Our target was a GFA family protein from Streptomyces.

Here is its sequence: MTSPTPAVTTPLSGACQCGKIQFTVAGEPDYPHTCSCRDCQRLSGAPMMSWASFPLDGLAWSGGEPSWHYTWPDSKRGFCPNCGSQVCVLDDGATTIALTLSALGNPPELVPVNQSFRENAVPWLPQVPDTRDRLHS

And here is the starting nanobody: EVQLVESGGGLVQPGGSLRLSCAASGFTLSIYAISWVRQAPGKGLEWIGRIYRDGEIYYNPSLKSLVTISRDNSKNTLYLQMNSLRAEDTATYYCARAKSPHSEKYYWGQGTTVTVSS

Predicted complex (target, then binder):
């Protein structure tokens, strides 16, 4: 195997809809995916959300920081209290943070490789296939 | 420490019924979403269903008529009732808790084996 890992130029910039939350994130992105869990559907009002994980120590808030809502006892969602944008999810004590691909501006290099919580997916929308094995993660 | 221990597996005849248990320790089961998953020999993981904190249950549509998930909060235990079992239901059955709602990482039990055979 001599194929290079596709490069994503970091740091990436991200923001909420209104611009009050702004951030940069450095380090290698991991596991771009969609999620159809009940929390993702209800909090977004959409049939899925999209995410990628980054090293937490590469994240810098350059505007206001998000407000937090615990959906699980030790996992919280970061959102903009002014515009409602969902920006991130952070587990207590984690060394990585998951950011919404939409807050990152949907970079074309971050293509979802799986759909988590498929069992909760709406039946009228095609699911994202698991391509991790085909891409030699 | 988070632990999940499945029990209740064994040999059962086609058409029979079986109830599996998942005893949780190190966390309060009723405040997390918990899943039942199975793996038939030589096959991948197949999701069976998930119970959420508020008691709402989502089932794999292909299995919904065959299984019922319930929990007993006083015993910190999750149950899987299976009915009308067939040979294709032969599998190791696991309960699992995602480490977070966005994580592909889970706390797994060791599994309990169900064999459906005449």
């Amino acid at each position: 195997m001599t194929s290079p890992t596709p490069a994503v130029t970091t740091p990436l910039s991200g923001a909420c809809q209104c611009g009050k939350i702004q951030f940069t994130v450095a380090g290698e992105p991991d596991y771009p995916h969609t999620c159809s869990c009940r929390d993702c559907q209800r909090l977004s009002g959409a049939p899925m959300m999209s995410w990628a994980s980054f090293p937490l120590d590469g994240l810098a808030w350059s505007g206001g920081e998000p407000s937090w809502h615990y959906t699980w006892p030790d996992s919280k969602r970061g959102f903009c209290p002014n515009c409602g944008s969902q920006v991130c999810v952070l587990d207590d004590g984690a060394t990585t943070i998951a950011l919404t691909l939409s807050a990152l501006g949907n970079p074309p290099e971050l293509v979802p490789v799986n759909q988590s919580f498929r069992e909760n997916a709406v039946p009228w929308l095609p699911q994202v296939p698991d391509t991790r094995d085909r891409l030699h993660s | 420490e988070v632990q999940l221990v499945e029990s209740g597996g064994g040999l059962v005849q086609p058409g029979g019924s079986l109830r599996l248990s998942c005893a949780a320790s190190g966390f309060t089961l009723s405040i997390y979403a918990i899943s039942w998953v199975r793996q038939a020999p030589g096959k991948g993981l197949e999701w069976i269903g998930r119970i959420y904190r508020d008691g709402e249950i989502y089932y794999n549509p292909s299995l919904k008529s065959l299984v019922t998930i319930s929990r007993d909060n006083s015993k910190n235990t999750l149950y899987l009732q299976m009915n009308s079992l067939r040979a294709e239901d032969t599998a190791t059955y696991y309960c699992a808790r995602a480490k977070s709602p966005h994580s592909e990482k889970y706390y797994w039990g060791q599994g309990t084996t169900v064999t459906v055979s005449s």

Every structure and every change in binding I'll describe was predicted by a computational model, and none was measured.

The first mutant carried D54N in the binder's CDR2, numbering sequentially along the chain, and it was predicted to bind worse than the start. D54 had formed a salt bridge with target R38. With the neutral amide, the binder could not be placed reliably, suggesting that the charge mattered.

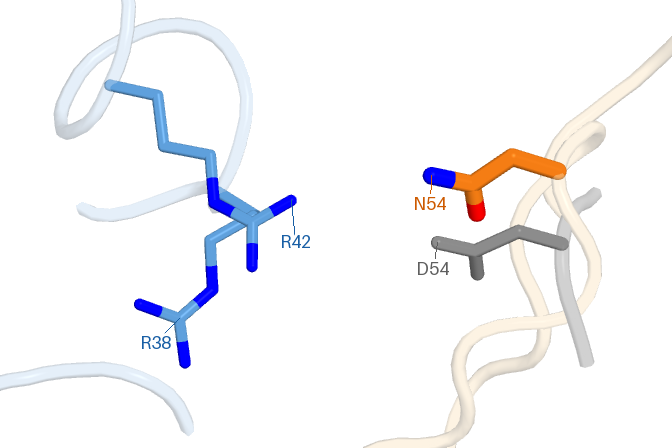
D54N beside target R38 and R42, with the old side chain gray, the new one orange and target residues blue. Each close-up shows one of several predicted models, with close polar atoms joined by dashes; the discussion ignores those that don't recur across predictions.

With A33Y, in CDR1, predicted binding was stronger. Alanine had only grazed target W72, whereas tyrosine lay against the target's C37, W72 and F117 and hydrogen-bonded to its D39. The ring probably filled empty space beside those aromatic residues. This became the best design so far.

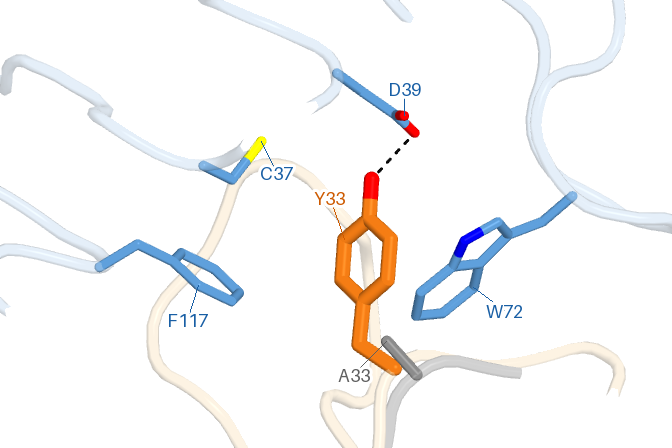
A33Y with target C37, D39, W72 and F117.

On that background, Y52E and R53T together in CDR2 left predicted binding about the same. Position 52 exchanged packing against target R38 for a salt bridge and kept its hydrogen bond to target N120. Position 53 lost a hydrogen bond to the backbone of target T71. Neither edit was kept.

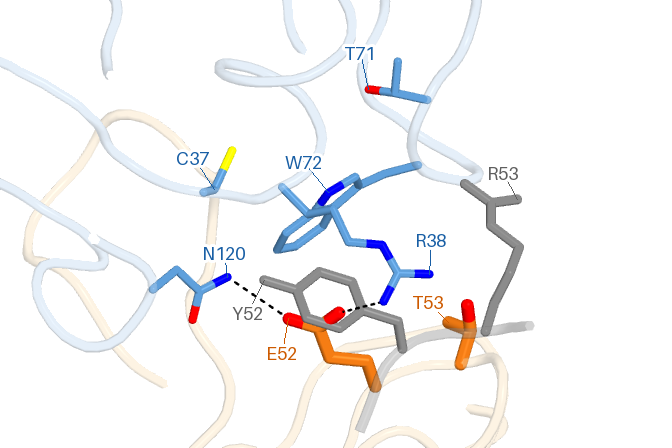
Y52E and R53T with target C37, R38, T71, W72 and N120.

The Y52R mutant was predicted to bind worse than the best design so far. Tyrosine had touched target R38 and N120, and arginine gave no dependable model of the complex. A positive charge facing R38 was plausibly repelled.

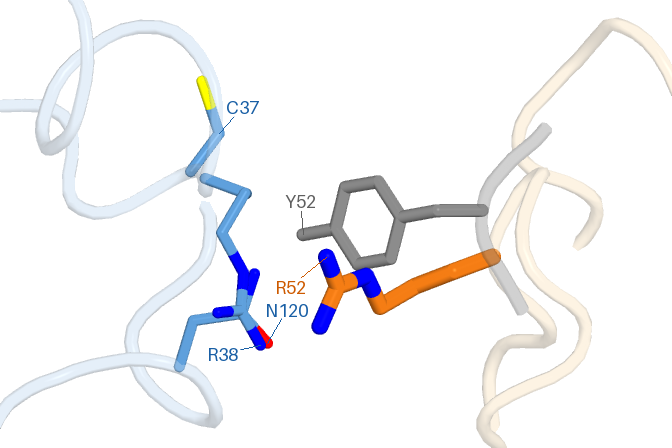
Y52R near target C37, R38 and N120.

Further along CDR2, E56W weakened predicted binding. The glutamate had made salt bridges with target R38 and R42, both in a helix. A bulky, neutral tryptophan cannot replace that charge pairing, which may be why the binder's placement became uncertain.

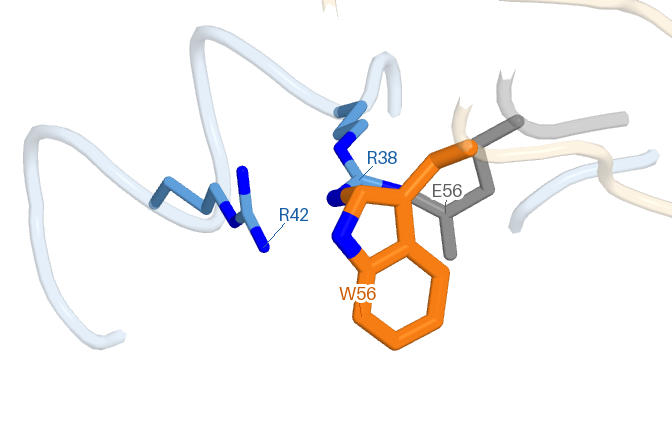
E56W beside target R38 and R42.

Next door, I57L made no real difference to predicted binding and was set aside. Neither side chain touched the target consistently. Nearby, binder D54 lost its salt bridge, while Y52 and E56 gained packing against target N120 and R38, respectively.

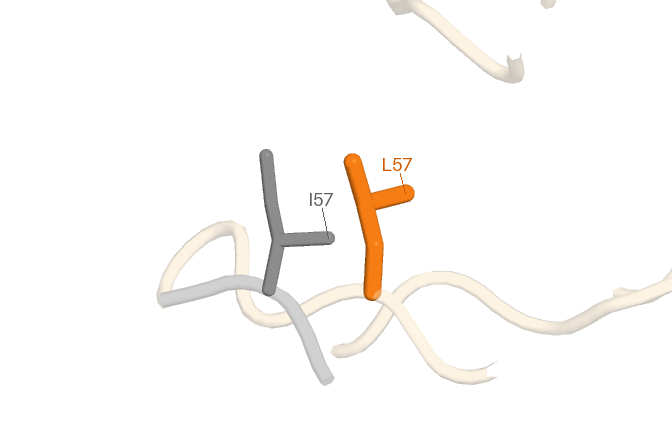
I57L, with no target residue close enough to draw.

What about R53T alone? It was predicted to bind about as well as the best design so far, which stayed in place. Threonine only brushed target R38, and the arginine's hydrogen bond to the target's T71 backbone disappeared, so that bond seemed dispensable.

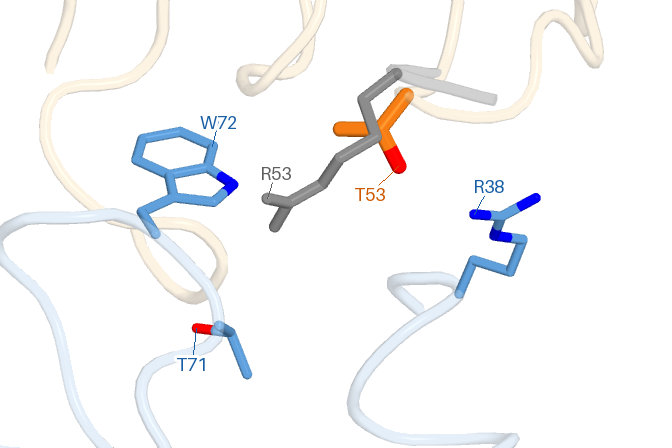
R53T with target R38, T71 and W72.

The next mutant paired R53E with Y58E in CDR2, and predicted binding was far stronger. E53 hydrogen-bonded to target W72 instead of T71, and position 58 traded packing on target R38 for a hydrogen bond to target N120. Over in CDR3, binder E104 left the target's N114 and R132 for its F117, despite nearing the like charge of its E119. A more acidic CDR2 may have suited the target's arginines, but we cannot credit either edit alone. Both joined A33Y in the best design so far.

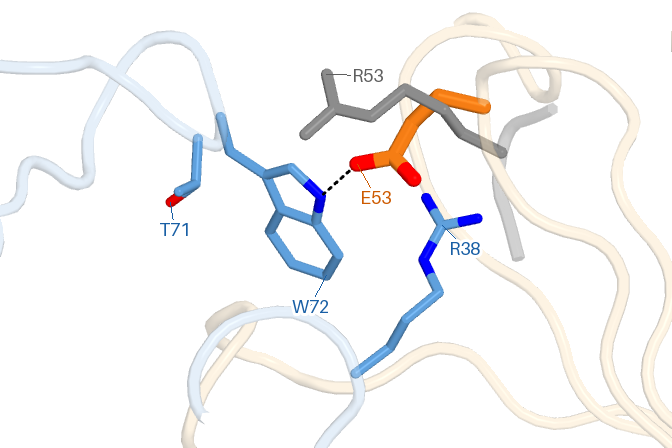
R53E with target R38, T71 and W72.

From there, Y52D with E58H was predicted to bind far worse. D52 hydrogen-bonded to target N120 in place of the tyrosine's packing on target R38, while H58 gave up N120 and rested against target E119. The whole binder shifted, separating its Y33 from target W72 and its E56 from target R42. Either edit could have been responsible.

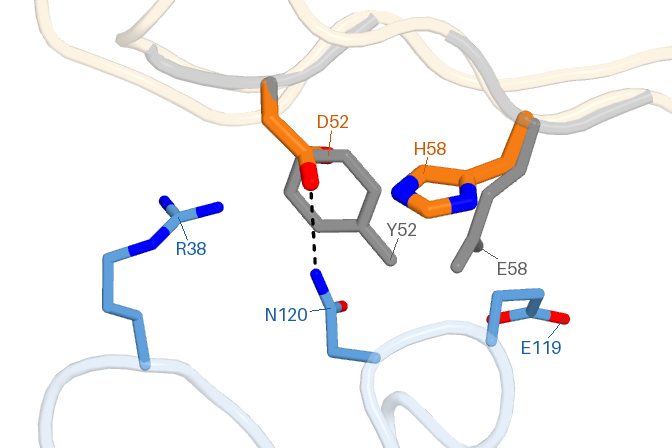
Y52D and E58H with target R38, E119 and N120, the old binder laid onto the new pose.

Back in CDR1, Y33W made predicted binding much weaker. Tryptophan kept the tyrosine's packing on target W72 and F117 and added target C37 and D39, but binder E53 swung from W72 to target R38. Perhaps the larger ring crowded this spot.

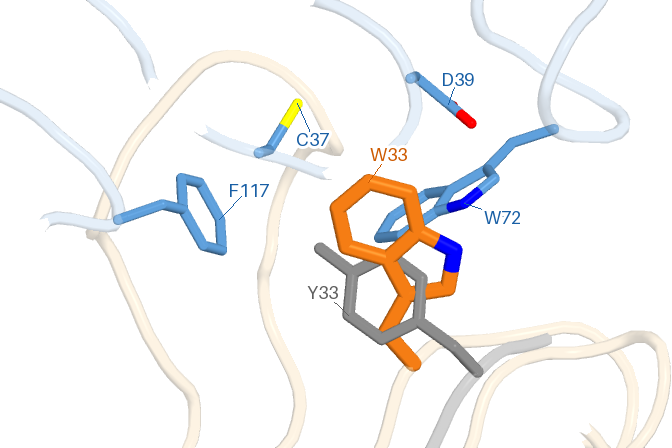
Y33W among target C37, D39, W72 and F117.

Combining Y33F with the CDR3 edit K99D gave a mutant predicted to bind far worse. Y33 had sat against target W72 and F117, and K99 had scarcely reached W72. No trustworthy arrangement emerged for the mutant, so its contacts could not tell us which edit hurt.

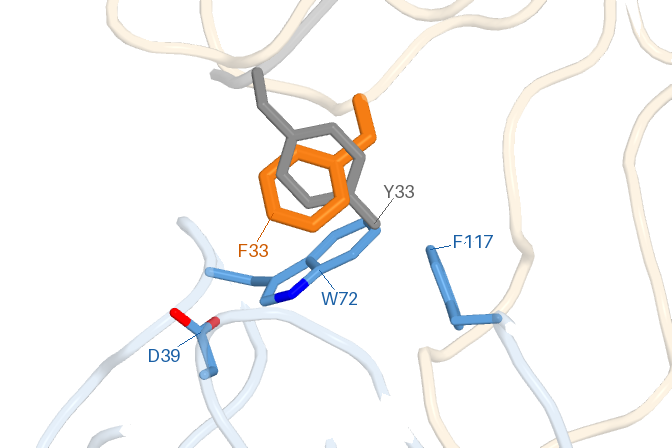
Y33F near target D39, W72 and F117.

For Y106L, in CDR3, predicted binding was far weaker. Tyrosine had made only glancing contact with target F117, and leucine made no lasting contact. That small difference does not explain so large a loss.

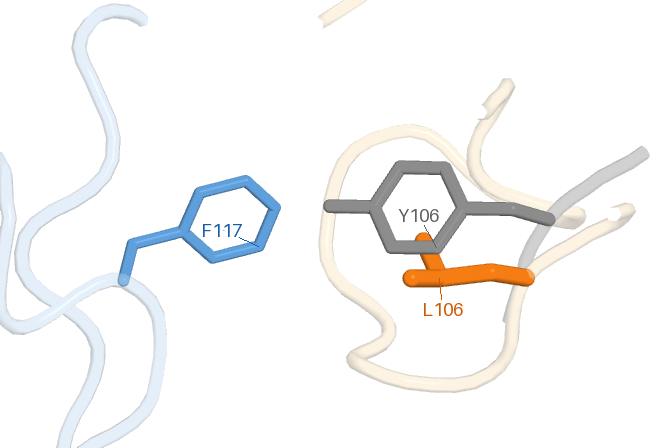
Y106L beside target F117.

Then came E53T in CDR2 with E104P in CDR3, predicted to bind much worse. T53 lost the hydrogen bond to target W72. E104 had lain against target S116 and F117 and hydrogen-bonded to the F117 backbone, whereas proline met target Y31 instead. Binder H102 also lost its hydrogen bond to target D91. These losses probably added up, though the edits were not separated.

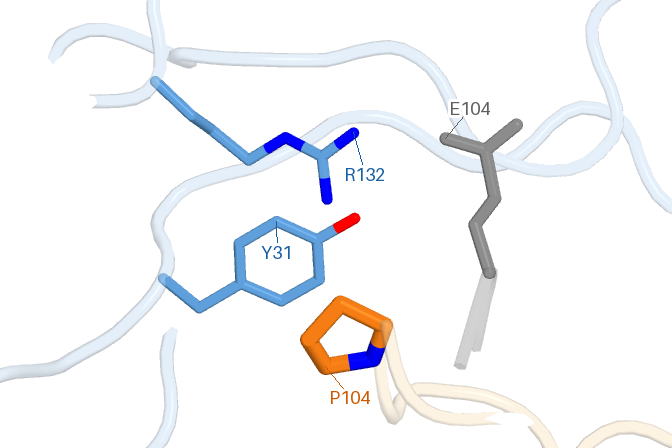
E104P with target Y31 and R132, the old binder laid onto the new pose.

Y52E, this time alone, left predicted binding far weaker. The ring that had rested on target R38 was gone, and the model could not settle on a complex. Remember that this edit had been tolerated alongside R53T. With E53 and E58 now present, another acid may have overloaded CDR2 with negative charge.

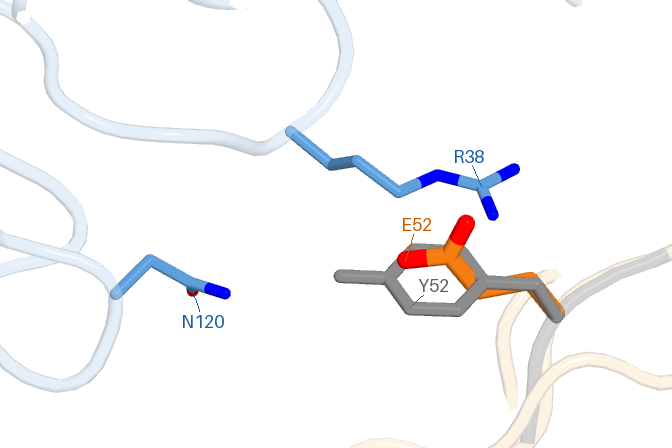
Y52E with target R38 and N120, the mutant laid onto the earlier design's pose.

The CDR3 mutant P101H was predicted to bind far worse. Proline had nestled against target W72 and S75, while histidine packed against and hydrogen-bonded to target D39, T71 and W72. Meanwhile binder H102 lost its hydrogen bond to target D91, and binder E104 came off target F117. The rigid proline likely held the loop in shape for its neighbours.

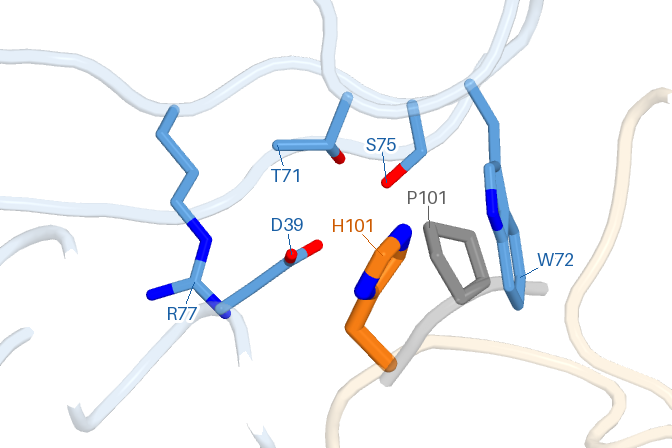
P101H with target D39, T71, W72, S75 and R77.

Predicted binding was much weaker with R50W, in CDR2. Arginine had packed against target F117, formed a salt bridge with target E119 and hydrogen-bonded to target N120. Tryptophan still touched F117 and hydrogen-bonded to E119, but that apparently could not replace the charge pair and the link to N120.

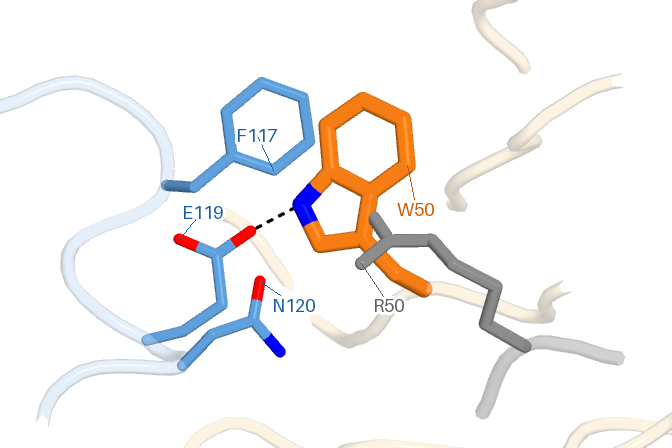
R50W with target F117, E119 and N120.

Y33F on its own was predicted to bind better, and it was kept. Phenylalanine lay against target W72 and F117 just as tyrosine had, so the contacts alone do not explain the gain. The tyrosine was no longer hydrogen-bonding to target D39 in this background, and removing an unpaired hydroxyl may have helped. This result also pointed to K99D as the likely liability in the earlier pair.

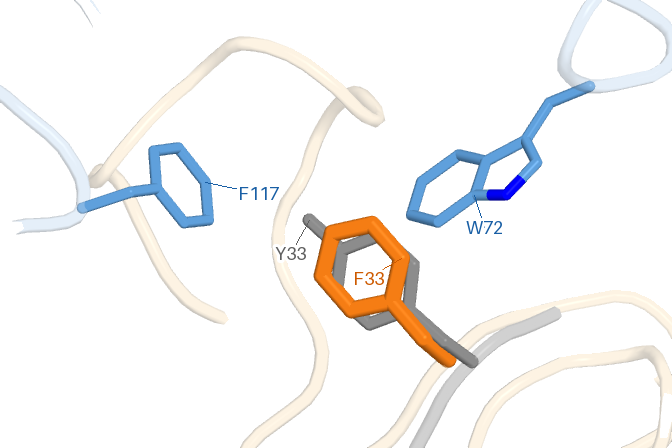
Y33F beside target W72 and F117.

That mutant was the best overall. It differed from the start by A33F, R53E and Y58E, had a confidently modelled interface, and was predicted to bind far better.

Here is its sequence: EVQLVESGGGLVQPGGSLRLSCAASGFTLSIYFISWVRQAPGKGLEWIGRIYEDGEIEYNPSLKSLVTISRDNSKNTLYLQMNSLRAEDTATYYCARAKSPHSEKYYWGQGTTVTVSS

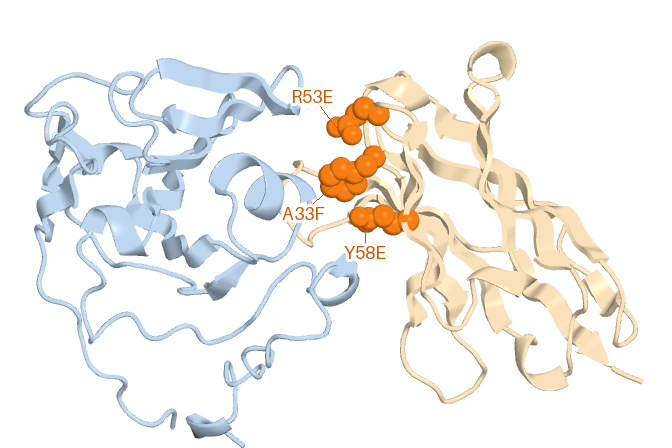
The whole final complex, with the target pale blue, the binder pale orange and side chains that differ from the start as orange spheres.

So what does this target want from a binder? The predictions favored an aromatic ring at binder position 33 against target W72 and F117, with phenylalanine ahead of tyrosine and tryptophan well behind. Facing the target's R38 and R42, they favored acids at binder 54 and 56, with tyrosine at 52. They preferred arginine at 50 to pair with target E119, and glutamates at 53 and 58, taken together, reaching target W72 and N120. In CDR3, they favored keeping P101 and Y106, with H102 meeting target D91 and E104 meeting target F117.

They argued against a positive charge at binder 52, an acid there once CDR2 was already strongly negative, tryptophan at 33, 50 or 56, and probably aspartate at 99. And extra contacts at one position did not improve predicted binding when, as with Y33W and P101H, other residues lost their partners.